Changes to a minibinder against a clostridial acetyltransferase

The target is ribosomal protein S18-alanine N-acetyltransferase from Clostridia: MKKDDSMTEREERRDTDHYIAQDGSFWGVREAVPADLNDLVTLDDITKPVPWGRDAIAGFIGCVPGVFVLYPSNRAGMTLGGPVGFVIARWLGDECEIMSIGVHPQYRRRGLGRMLMETVRRTTLAHGKTSWILEVREYNTPALSLYKSIGFLEVGKRRDYYIDTGEAAILMRGDTTNGDPQ

The starting design is a minibinder of 74 residues: MSEKEKELKNLLKRLKERLKDAGFEILKMEVEEVEGSSYSNFEVHAEVRDPDGIYYYLTAFKIGDDIIIRYERR

The predicted pose of the binder on its target:
């Protein structure tokens, strides 16, 4: 009988999803830990028009769903480097809200954002929640295309939502079960 | 050829190429048709082995023009 030690490195493997990118490279997605904070602050700063900042990010580490980090790995799942992407999510009633997602600019267009989203989808479904939502800038065409490809549908619009640009926020909702609610 | 048949053919071709390029030997492959999916009509489940003899289970499906391949050690 194998014994699974609850507070060991083997427990981290239970919480890690592993992916293969289109170019054959290997990637892991896991819950962030306090040691990730400096890398997360850097990613936030280089990926967001208005960075969240250290204190806000730190407040979600350890929450559920909380913060996930994406990092390069080898085939066996061992890390080859620090995080190059992240997603922050929270429960909003019976739904999961995606609050922020970022991938380092040098690693974009490899499907890494989809890996982060897939891990959040699986986590959300594992907690019995079948819906997820997000808000995105109306002129952020790449993000809108990504979310539509994952099955998100526009459900609303908030005019003049982003103070820095005056852009509207597009509200989108998706189904985490891959079912068709329509 | 129907749109579903074209989707499946393309998914299987791309998946096999990516798994071969990643060094995996495919041992079993099963296709499940997923009804009601917002982004994929098919989910592929595979058992594979790497060059070191380690076995993995893979789940793959299409999202837009991409394929998500998730894997775990058996």

All structures and binding outcomes here are computed predictions, with no measured affinities behind them.

The first variant makes the change Tyr71Ser in the starting binder, our initial parent, and predicted binding is far weaker. In the parent, Tyr71 sits on strand 4 and pairs its backbone with target His18. It also lies against target His18, Tyr19, Ile20 and Phe26 and hydrogen bonds to the backbone of target Arg75. With serine, the model finds no reliable binding arrangement, probably because so small a side chain cannot cover the same surface.

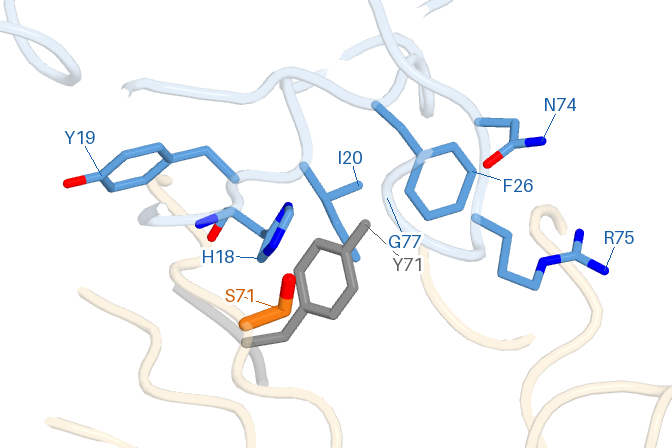
Binder Tyr71Ser, with the old side chain gray, the new one orange and target residues, including His18, Tyr19, Ile20 and Phe26, blue. Throughout, dashed lines are the polar contacts of just the one model drawn; only those that persist from model to model count as bonds in the text.

Tyr71Val gives a large predicted loss. Valine is hydrophobic and suits a strand, yet the binder's placement again becomes uncertain. This site seems to need the reach and flat face of a ring as well.

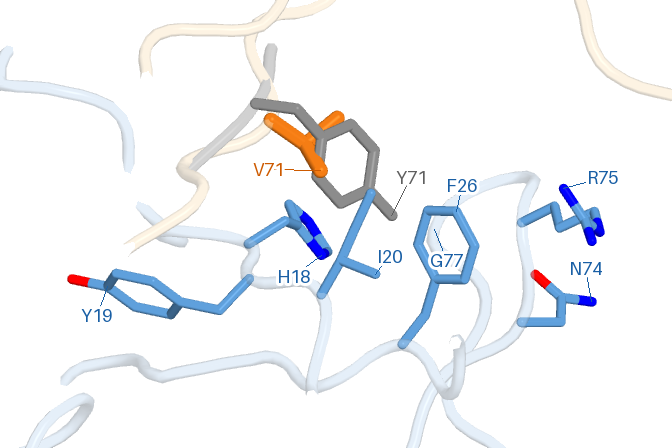
Binder Tyr71Val beside target His18, Ile20, Phe26 and Arg75.

Ala22Arg, in helix 1, is predicted to be very harmful. The parent's alanine only grazes target Gly24, Phe26 and Arg75. No dependable complex emerges for the variant, but a long, positive side chain may crowd this spot or repel target Arg75.

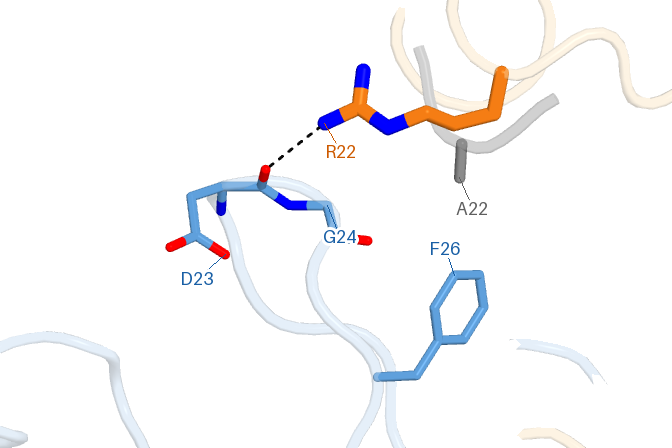
Binder Ala22Arg with target Asp23, Gly24 and Phe26.

With Asp50Arg/Ile69Ala, predicted affinity decreases. Binder Asp50, on strand 2, forms a salt bridge with target Arg75, while binder Ile69, on strand 4, meets target Ile20 through both packing and a backbone hydrogen bond. Charge reversal and lost hydrophobic bulk could each hurt, but the variant has no trustworthy placement and the effects cannot be separated.

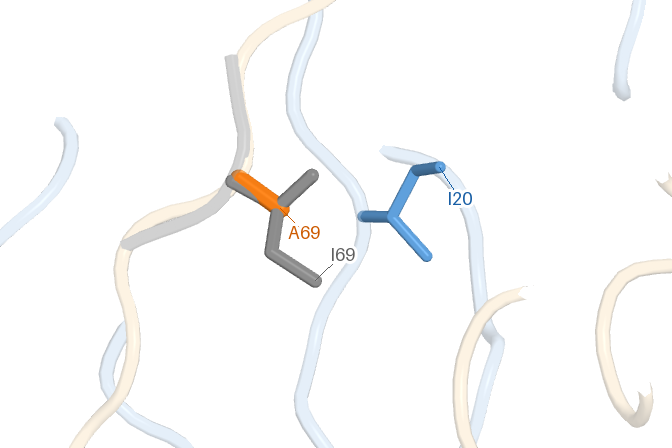
Binder Ile69Ala next to target Ile20.

Asp50Gln alone is less likely to bind, by the model. Glutamine stays polar but lacks the charge that complements target Arg75. The complex becomes uncertain, which suggests that the acid helps position this parent.

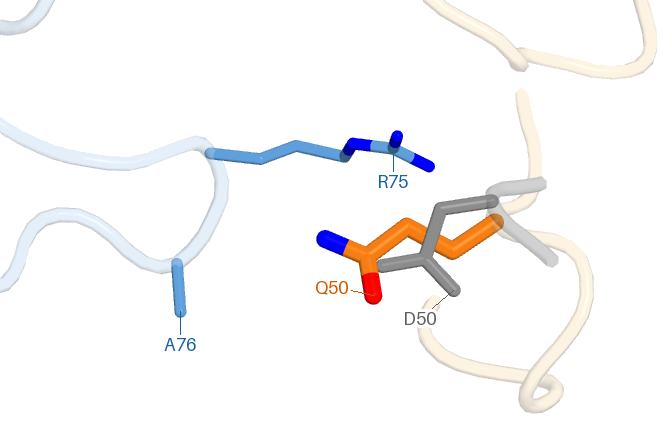
Binder Asp50Gln near target Arg75 and Ala76.

Asp65Leu/Arg70Trp is a predicted loss. The binder's loop residue Asp65 brushes target Gln22, whereas leucine makes no lasting contact. On strand 4, binder Arg70 rests against target Tyr19 and the similarly charged Arg122. Tryptophan keeps these neighbours and adds target Glu118, which binder Ile68 now touches too. These contacts do not explain the loss, a reminder that touching more of the target need not help.

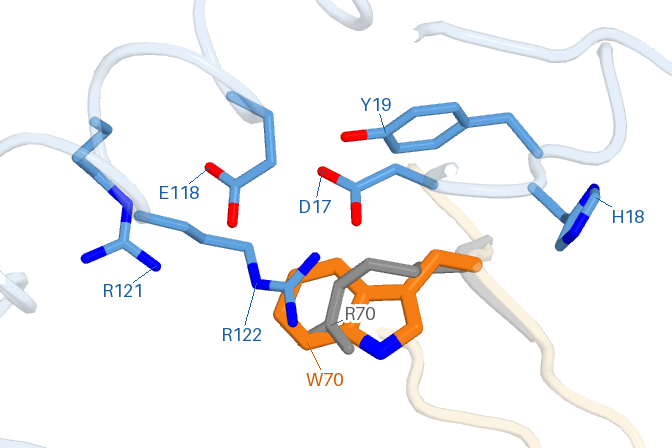
Binder Arg70Trp among target Tyr19, Glu118 and Arg122.

For Asp66Phe/Tyr71Leu, predicted affinity decreases sharply. Binder Asp66, on strand 4, hydrogen bonds to target Gln22 and forms a salt bridge with target Arg114. A phenylalanine side chain can do neither, and leucine removes the ring at binder position 71. Either change might explain why the model cannot settle on a complex.

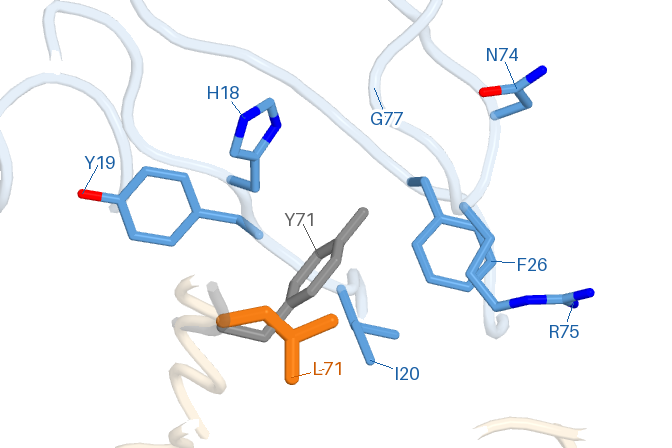
Binder Tyr71Leu with target His18, Tyr19, Ile20 and Phe26.

Glu72Lys is predicted to be helpful, and this variant becomes the parent. Neither side chain at this strand 4 position holds a steady contact with the target, so the contacts offer no explanation. A longer-range effect of reversing the charge is one possibility.

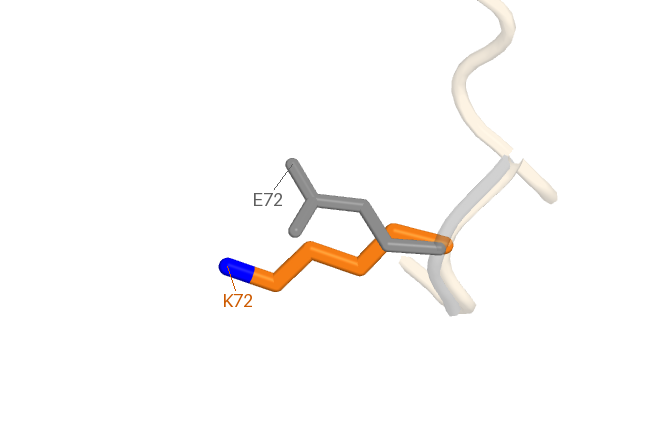
Binder Glu72Lys, with no target residue near enough to draw.

Arg18Lys/Glu32Lys makes predicted binding much weaker. From helix 1, binder Arg18 hydrogen bonds to the backbone of target Ile20 and Ala21; lysine bonds to target Gln22 instead. On strand 1, binder position 32 loses its faint contact with target Pro181, which binder Glu43 now meets. Arginine's broad guanidinium group may span backbone sites that lysine cannot, although neither change is tested alone.

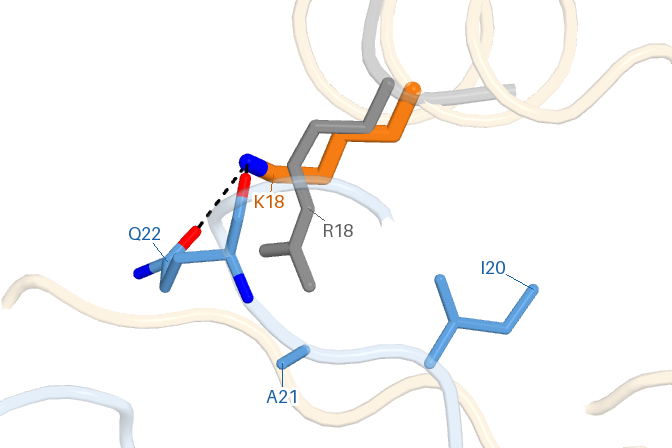
Binder Arg18Lys beside target Ile20, Ala21 and Gln22.

Glu32Asp is predicted to be harmless but no real help, so the parent stays. The shorter acid still skims target Pro181. Elsewhere, a hydrogen bond from binder Ser37 to target Asn178 disappears, apparently at little cost.

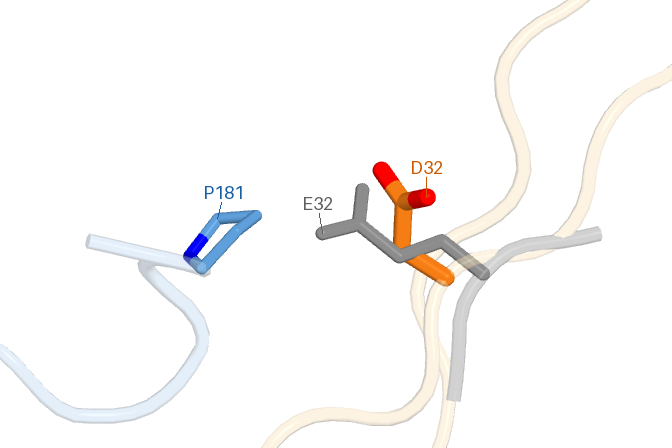
Binder Glu32Asp near target Pro181.

Tyr71Phe brings a predicted loss. Phenylalanine preserves the backbone pairing with target His18 and the packing against target His18, Tyr19, Ile20, Phe26 and Arg75. The hydrogen bond to the backbone of target Arg75 goes, as does binder Phe24's contact with that residue. The loss is milder than those seen with serine or valine, suggesting that the ring holds the binder in place and the hydroxyl adds to it.

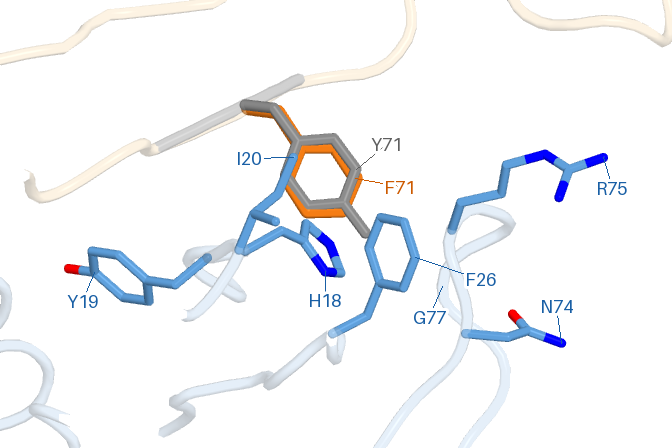
Binder Tyr71Phe with target His18, Phe26 and Arg75.

Tyr39Ser/Tyr71Leu is far less likely to bind, by the model. In the parent, Tyr39 reaches from a loop to target Ile150 and Asn178. The variant removes aromatic rings from separate parts of the interface and cannot be placed reliably. Because binder position 71 is already sensitive, this says little about binder Tyr39 itself.

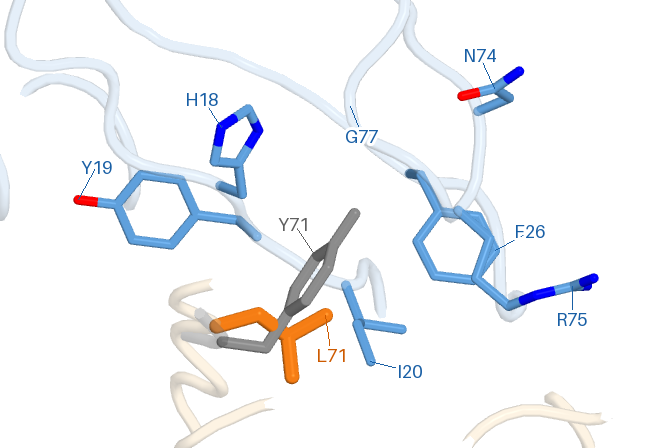
Binder Tyr71Leu near target Tyr19, Ile20, Phe26 and Arg75.

His45Tyr/Arg70Ile gives a predicted gain, and both changes are carried forward. On strand 2, binder Tyr45 reaches target Pro181, where histidine had no stable contact. In the parent, Arg70 forms a salt bridge with target Glu118 but lies near the positive target Arg121 and Arg122. Isoleucine fits against target Tyr19, Glu118 and Arg122 without that charge. Meanwhile, binder Val34 leaves target Gly179, and binder Ser37 loses its hydrogen bond to target Asn178.

Relief of repulsion may contribute, but the earlier tryptophan variant also removed the charge and fared worse. Isoleucine's smaller size and preference for strands could matter, as could the accompanying change in either variant.

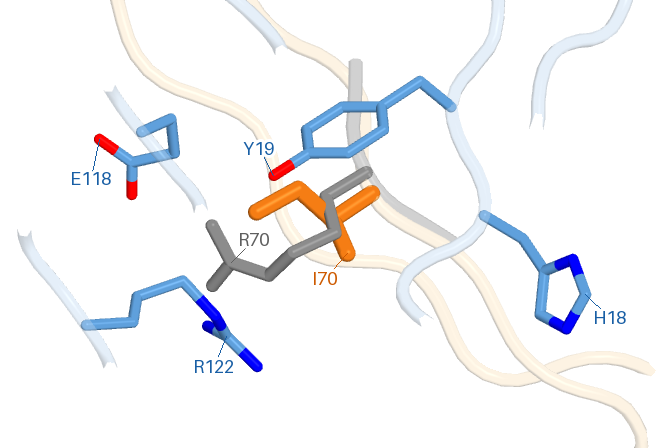
Binder Arg70Ile with target His18, Tyr19, Glu118 and Arg122.

Ile69Phe/Tyr71Leu is predicted to be strongly harmful. The parent's Ile69 and Tyr71 pair with the backbones of target Ile20 and His18, joining strand to strand, and the variant yields no convincing complex. A ring at binder position 69 apparently cannot make up for the one removed at 71, and may add crowding of its own.

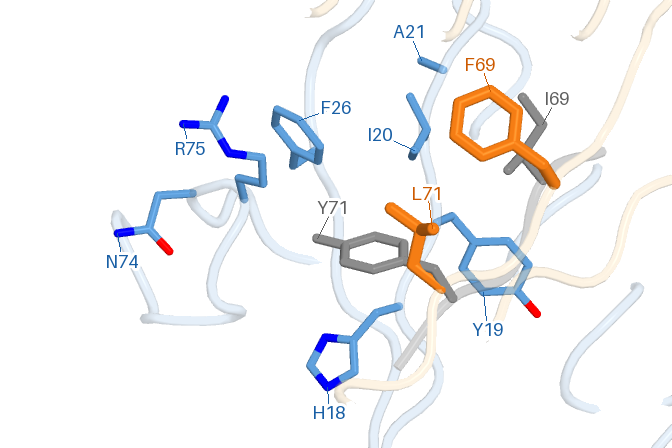
Binder Ile69Phe/Tyr71Leu laid onto the parent's pose, with target His18, Tyr19, Ile20 and Phe26.

With Ile68Met, predicted affinity increases, giving a new parent. This strand 4 position keeps its contacts with target Tyr19 and Arg114 and extends to target Glu118, perhaps because the longer, flexible methionine fits better between the target's strand and helix. Hydrogen bonds involving backbone appear from binder Ala22 to target Arg75 and from binder Ile63 to target Arg114, and binder Val34 returns to target Gly179.

In exchange, binder Phe24 leaves target Phe26, and binder Asp50 and Asp52 lose their salt bridges to target Arg75. Those bridges thus seem dispensable in this setting.

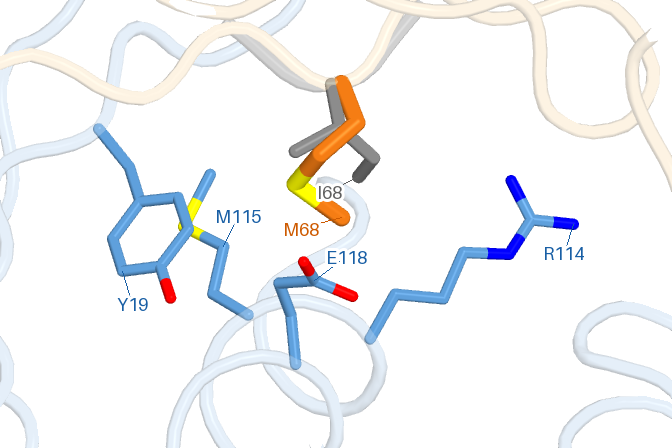
Binder Ile68Met among target Tyr19, Arg114, Met115 and Glu118.

Ser37Arg/Pro51Leu makes predicted binding stronger, and both loop changes are kept. Binder Ser37 only brushes target Asn178 and Gly179, whereas arginine lies against that asparagine. Binder Pro51 touches target Arg75, while leucine has no steady partner. Binder Asp50 regains its salt bridge to target Arg75, and binder Val34 again leaves target Gly179. The new packing or the restored bridge could account for the gain, but neither change is isolated.

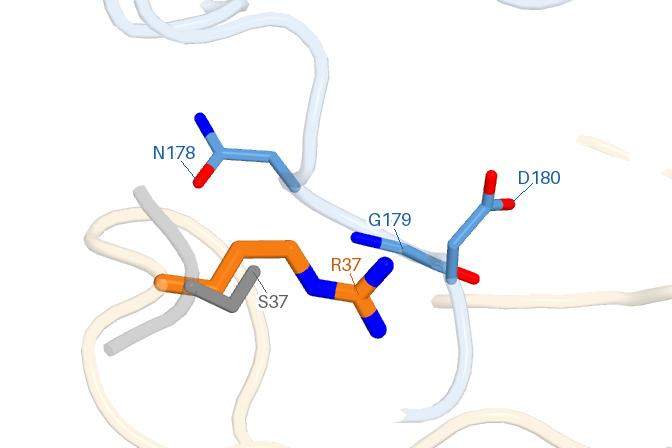
Binder Ser37Arg beside target Asn178, Gly179 and Asp180.

The best design overall carries Ser37Arg/His45Tyr/Pro51Leu/Ile68Met/Arg70Ile/Glu72Lys. Its interface is modelled with confidence, and its predicted binding is far stronger than that of the starting design.

Its sequence is: MSEKEKELKNLLKRLKERLKDAGFEILKMEVEEVEGRSYSNFEVYAEVRDLDGIYYYLTAFKIGDDIMIIYKRR

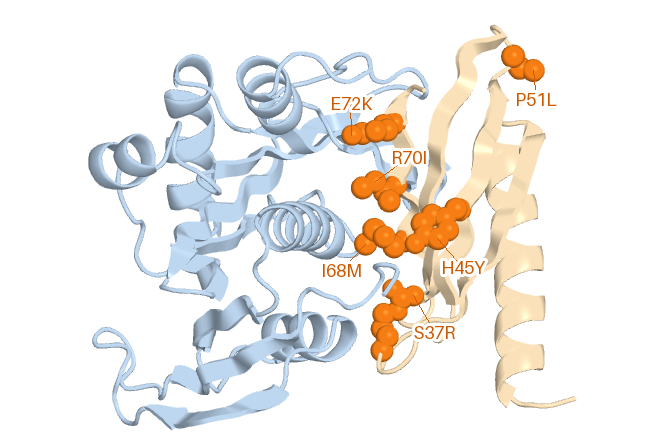
The whole final complex, with the target pale blue, the binder pale orange and side chains that differ from the start as orange spheres.

For this target, the predictions favor a binder strand that pairs with target His18 and Ile20 through binder Tyr71 and Ile69. Tyrosine is the clearest preference, apparently for both its ring and its hydroxyl. Along the same strand they favor methionine at 68, facing target Tyr19, Arg114 and Glu118, and isoleucine at 70, facing target Tyr19 and Arg122, though the latter is tested only alongside binder Tyr45.

Around that strand, the favored binder keeps Arg18 for the backbone of target Ile20 and Ala21, a small Ala22 beside target Phe26, and an acidic Asp50 facing target Arg75. It also has Asp66 by target Gln22, and Arg37 and Tyr39 by target Asn178, although the evidence for these, as for binder Arg18, comes from paired changes. Lysine is preferred to glutamate at binder position 72 without any steady contact. The predictions argue against replacing binder Tyr71, especially with a nonaromatic residue, against a bulky positive side chain at binder position 22, and against removing the negative charge at binder position 50.